Q: The target is a thioredoxin family protein from Mycoplasmatota: MSTKIKETTKSGIFPAITNDKQALVVFHQKNCGACIMLEPVLEKLVEKKDVVVYKVDIHNDMEYTREVGIQGTPTILVYEFGKLVNTLVGYRSLDQLLKAL

The starting binder is a nanobody: EVQLVESGGRLVRTGGSLRLSCAASGFTISDYDMGWFRQAPGKEREVVAGINSDGDLTWHADFVKGRFTISRDNAKNTVYLQMNSLKPEDTAVYYCAAWGMNYASLDGGPIKYWGQGTQVTVSS

A model of the two together, with the target as the first chain:
């Protein structure tokens, strides 16, 4: 896993995310095929763009998952300097992520 | 009657190699992303590798990266796992899985089909 992709919980995201020009918060879960296939996409993304990825296993932070209103995985929150600017529900290809940033 | 049938699991020595096969019947794997999972005694099932329907995007868990390679042959309706530099820690039942959804609800894992598993045992 790239040093720009971090498995964490809410406390590992805030306030650190305010220092990131672009960041993704990716909610995922075990045995989620779409989540599995998103991983190599995220690895390619961080090679091409100056973006930080915070991954949250929904079972390791149910409170944060509920607070955000996550209904399924993967769910991708797009942040700019700590401000939420977009939400993507479901798997995205590299081209689709690049267009959404 | 849909089935995923794994084969090729056996006893091998540390440092050895093994190729697992997963033959699908009752559906066409070309419409599905596929993966390999494993479960050692007393441990939770864990994902080993994944491959998309076209075969041009793969993922391997860090604990097997550089040693295992997932591949698919859609014409033969078969998925493979090439396992090199085997270690005793790789001892497990290996399961093939298929999924087609790009989203999973919080209540369910979206694995559509599971195989019965094949035992791999790596001796020291």
């Amino acid at each position: 896993m790239s040093t720009k992709i971090k498995e964490t919980t809410k406390s590992g995201i805030f306030p650190a995310i305010t220092n990131d020009k672009q960041a993704l918060v990716v909610f995922h879960q075990k045995n989620c095929g779409a989540c599995i296939m998103l991983e190599p996409v995220l690895e390619k993304l961080v090679e091409k763009k100056d973006v930080v990825v915070y991954k949250v296993d929904i079972h390791n932070d149910m409170e944060y998952t509920r607070e955000v209103g996550i209904q399924g995985t993967p769910t991708i929150l797009v942040y700019e300097f700590g401000k939420l600017v977009n939400t993507l529900v479901g798997y995205r290809s590299l081209d689709q992520l690049l267009k959404a940033l | 009657e849909v089935q995923l049938v794994e084969s090729g699991g056996r006893l091998v020595r540390t440092g050895g190699s093994l190729r697992l096969s997963c033959a699908a019947s009752g559906f066409t794997i070309s419409d599905y992303d596929m993966g390999w999972f494993r479960q050692a005694p007393g441990k939770e099932r864990e994902v080993v590798a994944g491959i998309n329907s076209d075969g041009d995007l793969t993922w391997h868990a860090d604990f097997v990266k550089g040693r295992f390679t997932i591949s698919r042959d859609n014409a033969k309706n078969t998925v493979y796992l090439q396992m090199n530099s085997l270690k005793p820690e790789d001892t497990a039942v290996y399961y093939c899985a298929a999924w087609g959804m790009n989203y999973a609800s919080l209540d369910g894992g979206p694995i559509k089909y599971w195989g019965q598993g094949t035992q791999v045992t790596v001796s020291s």

Where do they meet?

A: Every structure and outcome here is a computed prediction, with no assay behind it. Numbering is sequential along each chain, without an antibody scheme. The binder's CDR3 loop lies along target Cys32, Gly33, Ile70 to Thr73 and Val89 to Tyr91, hydrogen bonding to exposed backbone. Its other loops and framework cover a largely nonpolar helical patch formed by target Ile36, Met37 and Pro40. Each step makes a replacement in the parent sequence, meaning the best binder so far, and is judged against it.

Q: What does p.Leu57Glu do?

A: Leu57 in CDR2 rests against target Met37 and Pro40. The replacement is predicted to impair binding severely, so leucine stays. No reliable pose emerges, probably because a charged carboxylate is costly to bury against nonpolar side chains.

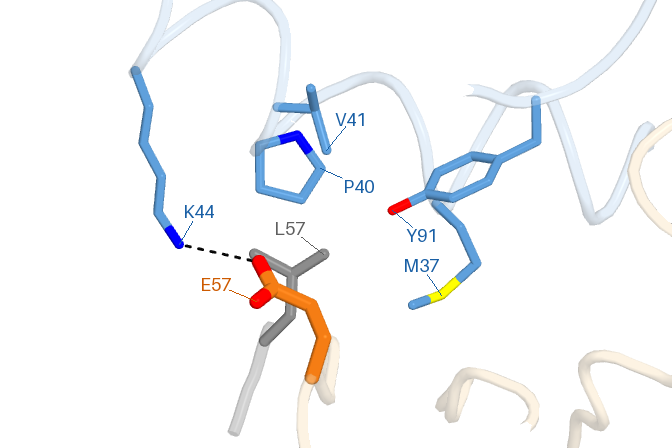
The p.Leu57Glu site, with the old side chain gray, the new one orange, and target Met37, Pro40, Val41, Lys44 and Tyr91 blue. Here and below, any dashes link polar atoms that lie close in one sampled model; some don't hold up in repeat predictions, and the text doesn't count them.

Q: And p.Pro110Gly?

A: Pro110 in CDR3 only grazes target Asn31, Cys32 and Gly33. This step is predicted to improve binding greatly, and glycine enters the parent sequence. It makes no lasting target contact in this model, so contacts do not explain the gain. Removing proline's rigid ring may let the loop settle more comfortably.

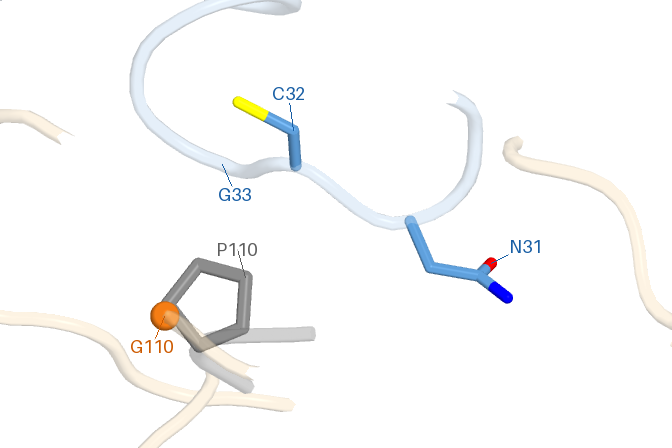
The p.Pro110Gly site beside target Asn31, Cys32 and Gly33.

Q: How does p.Asn52Val fare?

A: Asn52 in CDR2 just brushes target Met37. Valine is predicted to impair binding sharply and is dropped. The variant has no dependable pose; perhaps asparagine's polar amide helps shape CDR2 in a way valine cannot.

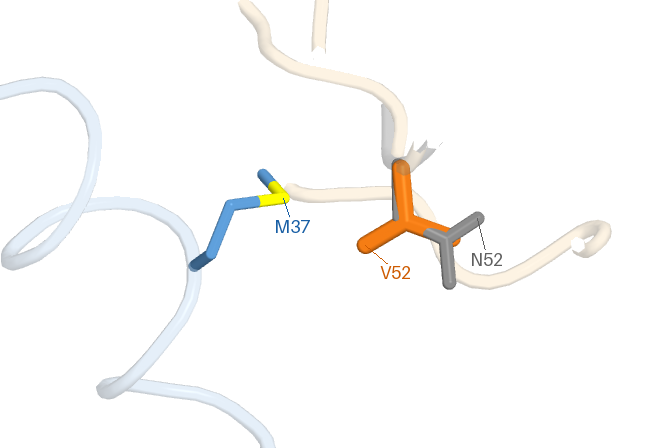
The p.Asn52Val site with target Met37.

Q: What about p.Ile111Ala?

A: Ile111 in CDR3 lightly touches target Asn31 and Gly33. Shortening it is predicted to impair binding greatly, so isoleucine remains. Alanine has no steady hold on the target. Binder Phe37 loses target Ile36, while binder Trp99 gains that contact but loses target Met37 and its hydrogen bond to Gly33. This suggests that Ile111 braces other interface residues.

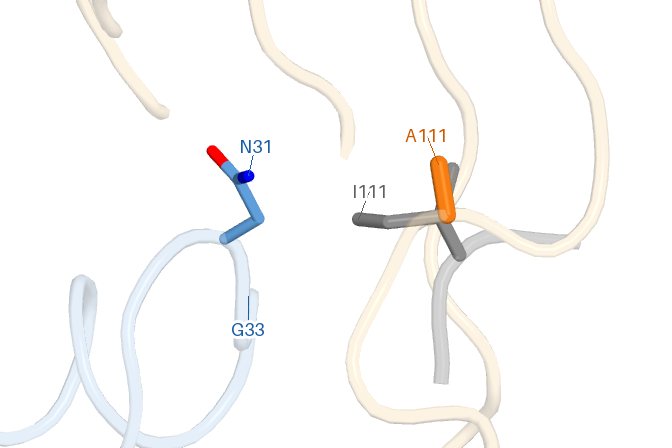
The p.Ile111Ala site near target Asn31 and Gly33.

Q: What happens with p.Leu106Thr?

A: Leu106 in CDR3 nestles among target Ile58, Thr65, Ile70, Gln71 and Gly72. Predicted binding is about unchanged, and the parent sequence stands. Threonine still meets Ile58, Ile70 and Gln71 and forms a backbone hydrogen bond with Gln71, which may offset its smaller nonpolar surface.

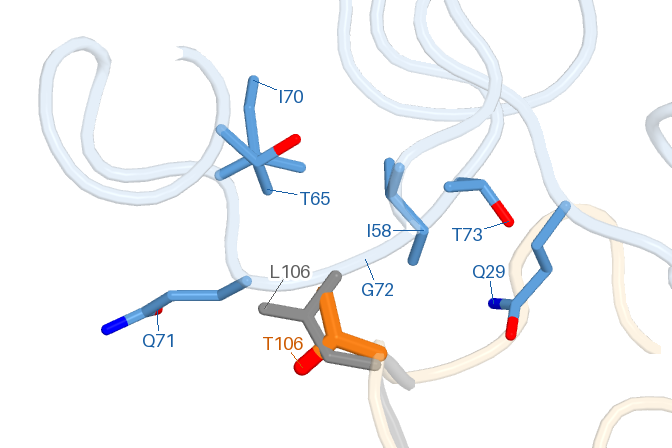
The p.Leu106Thr site among target Gln29, Ile58, Thr65 and Ile70 to Thr73.

Q: And p.Trp59Met?

A: Trp59 in CDR2 covers target Ile36, Glu39 and Pro40. Methionine is predicted to improve binding and is carried forward. It keeps Ile36 and Pro40 while letting go of Glu39. A smaller nonpolar side chain plausibly fits this part of the helix more easily than the broad indole ring.

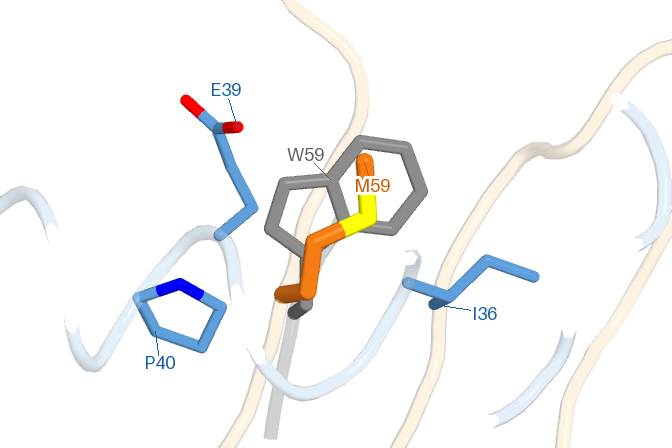
The p.Trp59Met site with target Ile36, Glu39 and Pro40.

Q: What comes of p.Gly50Ile?

A: Gly50 in CDR2 makes marginal contact with target Ile36 and Met37. The replacement is predicted to impair binding heavily and is set aside. No convincing complex forms. Although those target residues are nonpolar, there may be no room for a branched side chain where glycine has only a hydrogen.

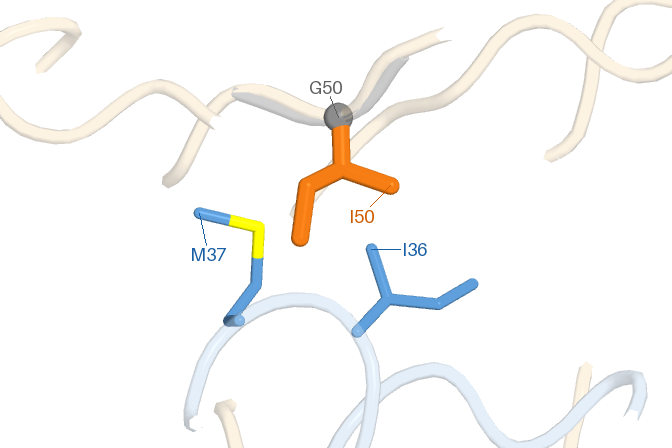
The p.Gly50Ile variant laid onto the parent pose, with target Ile36 and Met37.

Q: How about p.Leu106Ile?

A: In the current parent sequence, Leu106 contacts target Ile58, Ile70, Gln71 and Gly72, and shares a backbone hydrogen bond with Gln71. Isoleucine is predicted to improve binding, so it is adopted. It keeps all of these except Gly72, and binder Gly110 gains a backbone hydrogen bond with target Gly33. Branching nearer the backbone, with no loss of nonpolar bulk, may seat the loop better.

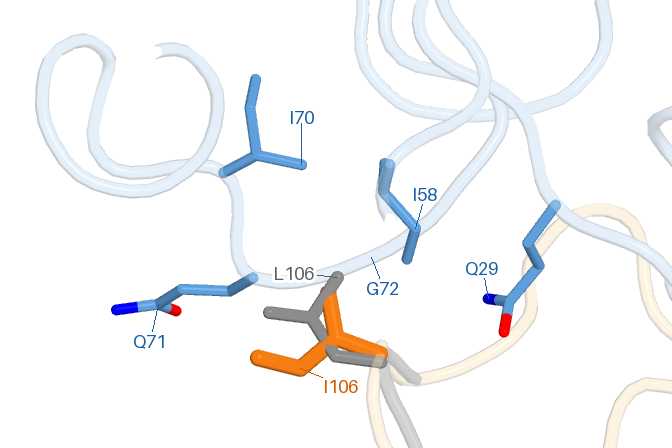
The p.Leu106Ile site among target Gln29, Ile58, Ile70, Gln71 and Gly72.

Q: And p.Ile106Phe?

A: Binder Ile106 sits against target Ile58, Ile70 and Gln71. This step is predicted to impair binding, and isoleucine stays. Phenylalanine keeps Ile58 and Ile70 and reaches target Thr65, but loses both packing and hydrogen bond with Gln71. Binder Tyr103 picks up a bond to that backbone, while binder Asp33 loses target Met37. The ring may be large enough to displace the loop.

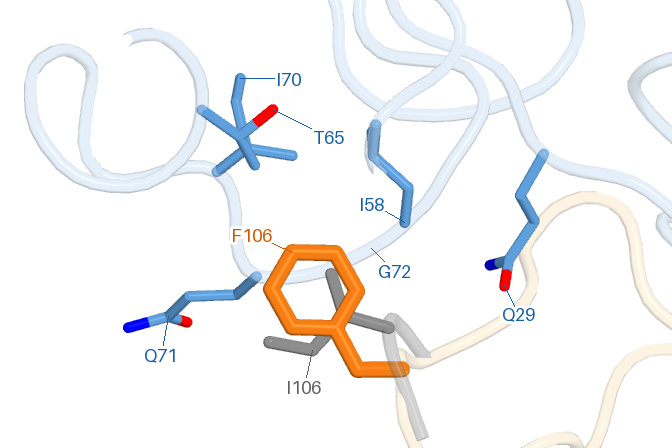
The p.Ile106Phe site among target Gln29, Ile58, Thr65 and Ile70 to Gly72.

Q: What does p.Trp99Asn do?

A: Trp99 in CDR3 lies against target Gly33 and Met37 and hydrogen bonds to the Gly33 backbone. Asparagine is predicted to impair binding severely and is not kept. The binder cannot be placed reliably. An amide can donate a hydrogen bond, but probably cannot fill the space the rings leave.

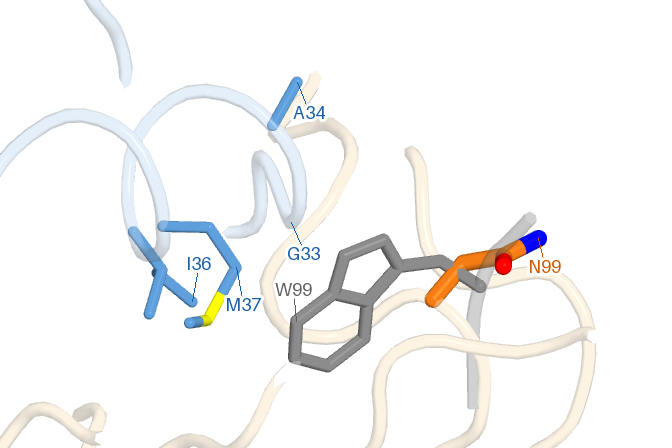
The p.Trp99Asn variant laid onto the parent pose, with target Gly33, Ala34, Ile36 and Met37.

Q: What about p.Asn102Phe?

A: Asn102 in CDR3 leans on target Tyr91, and their backbones share a hydrogen bond. Binding is predicted to stay much the same, so asparagine remains. Phenylalanine makes both contacts too, suggesting that the backbone matters more here than the side chain.

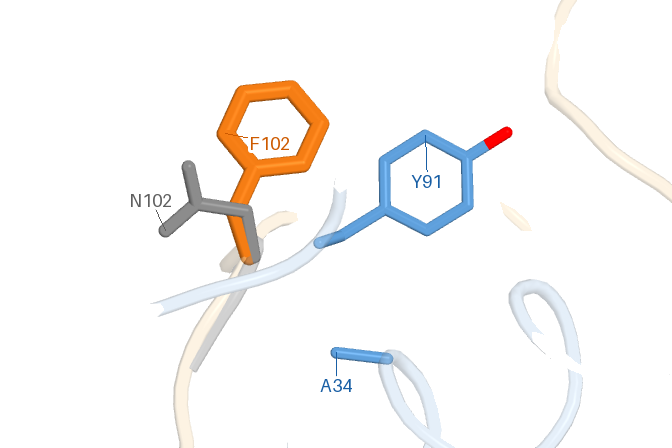
The p.Asn102Phe site beside target Ala34 and Tyr91.

Q: How does p.Ile111Leu fare?

A: Binder Ile111 now rests on target Asn31. Its isomer is predicted to impair binding greatly and is discarded. Leucine still meets Asn31, but the backbone bond between binder Gly110 and target Gly33 disappears. The loop seems to depend on isoleucine's particular shape as well as its size.

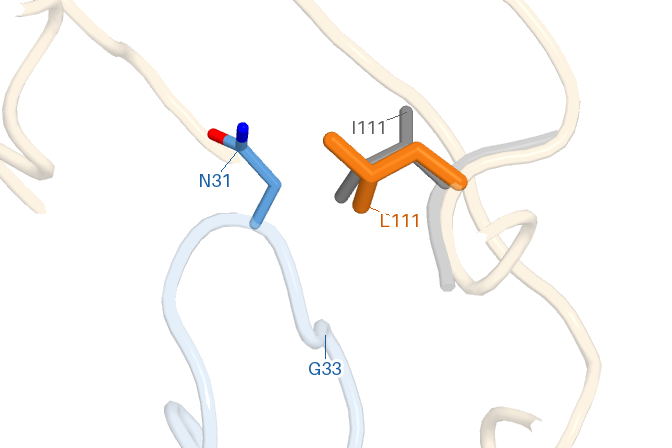
The p.Ile111Leu site near target Asn31 and Gly33.

Q: And p.Leu57Asp?

A: Binder Leu57 still covers target Met37 and Pro40. Aspartate is predicted to impair binding sharply, leaving the parent sequence as it is. It only skims target Met37, Lys44 and Tyr91. Binder Asp33 also loses Met37, and binder Gly110 its bond to target Gly33. As with glutamate, the nearby lysine apparently cannot compensate for lost nonpolar packing.

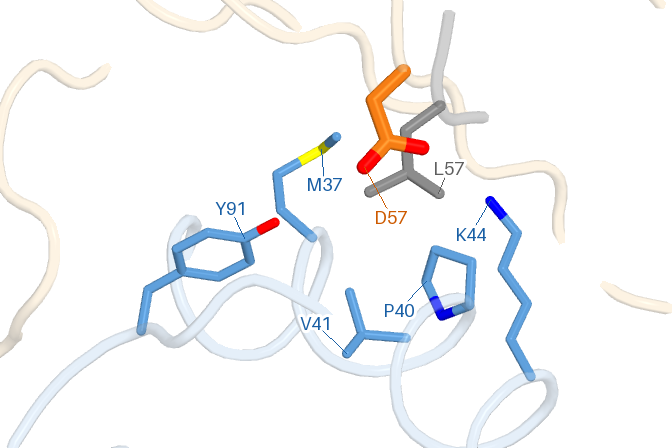
The p.Leu57Asp site with target Met37, Pro40, Val41, Lys44 and Tyr91.

Q: What happens with p.Trp99Thr?

A: Binder Trp99 spans target Gly33 and Met37, hydrogen bonding to the former. The replacement is predicted to impair binding heavily, so tryptophan stays. There is no trustworthy pose, and threonine is likely too short to bridge those residues.

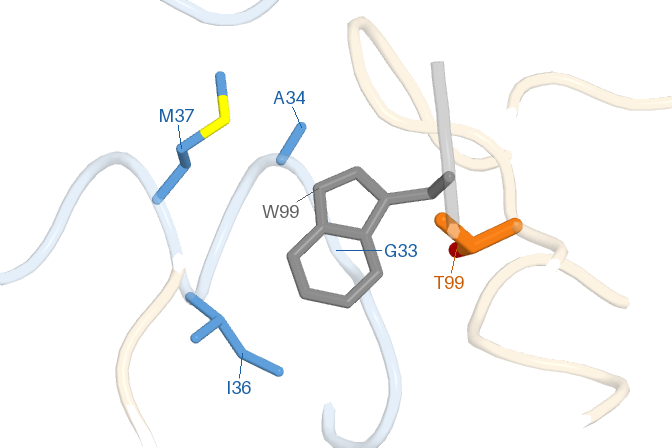
The p.Trp99Thr site with target Gly33, Ala34, Ile36 and Met37.

Q: And p.Trp99Gln?

A: The same contacts with target Gly33 and Met37 are in play. Glutamine is predicted to impair binding severely and is dropped. The pose is again uncertain, which suggests that extra reach and a hydrogen bond donor cannot stand in for a broad nonpolar face.

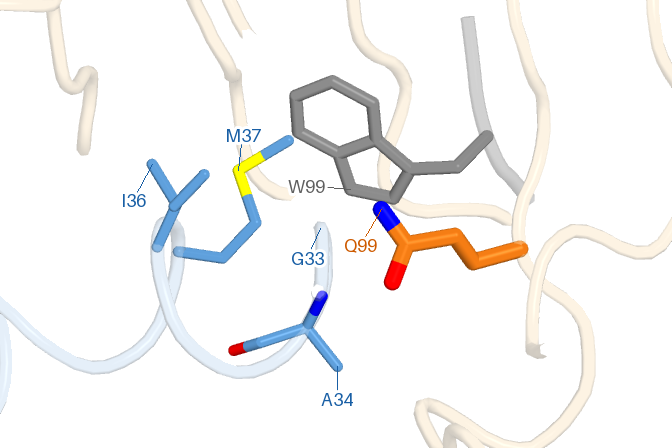
The p.Trp99Gln site with target Gly33, Ala34, Ile36 and Met37.

Q: What comes of p.Met59Phe?

A: Binder Met59 touches target Ile36 and Pro40. The prediction shows little change in binding, and methionine is retained. Phenylalanine keeps both contacts and adds target Glu39. The position appears to accept either a chain or a ring, with both nonpolar options smaller than tryptophan.

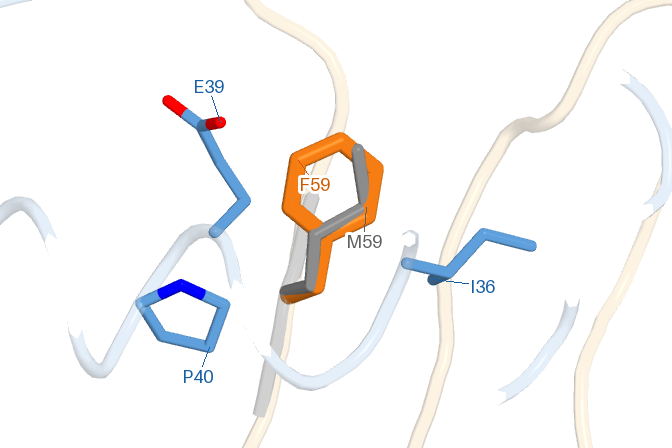
The p.Met59Phe site beside target Ile36, Glu39 and Pro40.

Q: How about p.Ile51Phe?

A: Ile51 in CDR2 hardly reaches target Met37. This step is predicted to impair binding greatly and is not carried forward. Phenylalanine touches Met37 just as faintly, and binder Asp33 loses its contact there. This position usually faces into a nanobody's fold, so the ring may distort the surrounding loops.

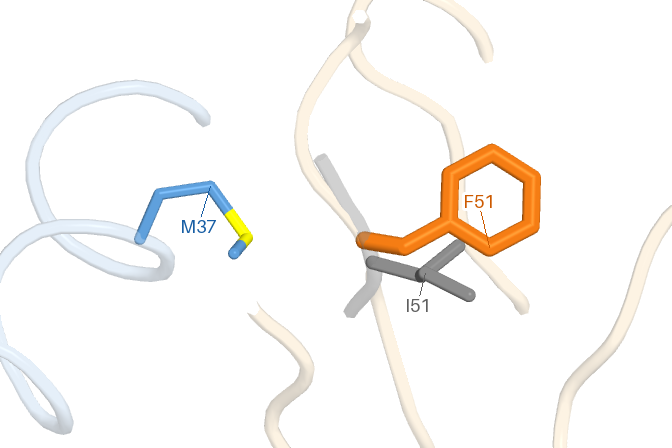
The p.Ile51Phe site with target Met37.

Q: What does p.Trp99Phe do?

A: Binder Trp99 offers packing against target Gly33 and Met37, plus the bond to the Gly33 backbone. Predicted binding holds roughly level, and the parent sequence keeps tryptophan. Phenylalanine lacks the hydrogen bond but covers Gly33, Ile36 and Met37, implying that aromatic packing is the main requirement.

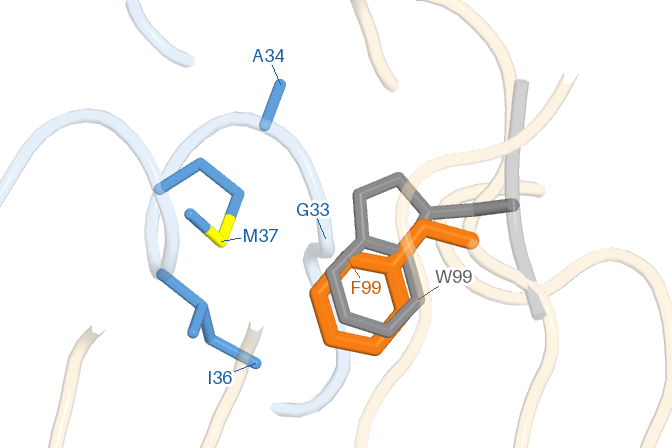
The p.Trp99Phe site with target Gly33, Ala34, Ile36 and Met37.

Q: And p.Trp99Glu?

A: Binder Trp99 again starts against target Gly33 and Met37. Glutamate is predicted to impair binding sharply and is rejected. No settled pose results. It presumably puts a charge against a nonpolar surface while supplying neither a ring nor a side-chain hydrogen bond donor.

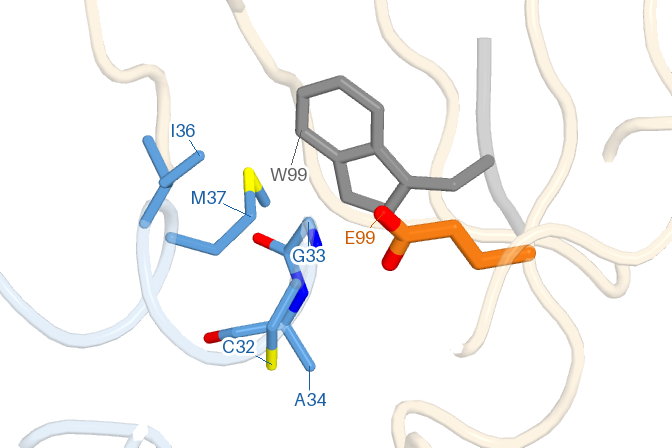
The p.Trp99Glu site with target Cys32, Gly33, Ala34, Ile36 and Met37.

Q: Which design ranks best overall?

A: It is p.Trp59Met + p.Leu106Ile + p.Pro110Gly, a combination that is predicted to improve binding greatly over the start, with a confidently modelled interface. Its sequence is: EVQLVESGGRLVRTGGSLRLSCAASGFTISDYDMGWFRQAPGKEREVVAGINSDGDLTMHADFVKGRFTISRDNAKNTVYLQMNSLKPEDTAVYYCAAWGMNYASIDGGGIKYWGQGTQVTVSS

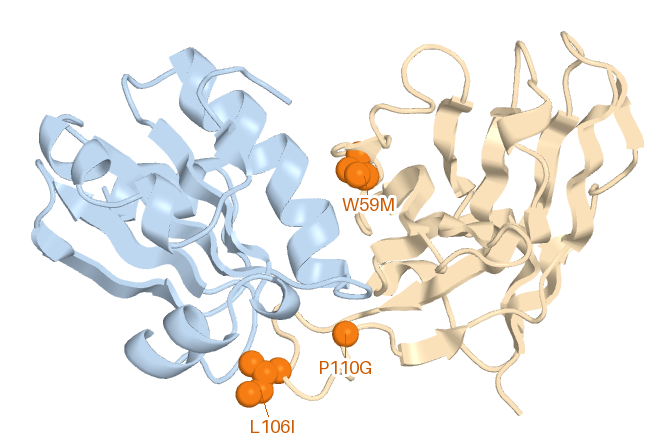
The whole final complex, with the target pale blue, the binder pale orange and the side chains that differ from the start as orange spheres.

Q: What does this target want from a binder?

A: The predictions favor nonpolar cover for target Gly33, Ile36, Met37 and Pro40. On the binder, that means tryptophan or phenylalanine at 99, leucine at 57, and methionine or phenylalanine at 59, with framework Phe37 and Val47 alongside.

They also favor a CDR3 shaped to pair backbone with backbone: binder positions 102, 104, 106 and 110 bond to target Tyr91, Thr73, Gln71 and Gly33, respectively. Of the residues tried, isoleucine does best at 106, against target Ile58 and Ile70, as do glycine at 110 and isoleucine at 111. Position 102 takes asparagine or phenylalanine about equally well.

They disfavor acidic residues at binder position 57, polar or acidic replacements for the ring at 99, and phenylalanine at 106. They also argue for leaving binder Gly50, Ile51 and Asn52 alone, since these scarcely touch the target but probably help position the residues that do.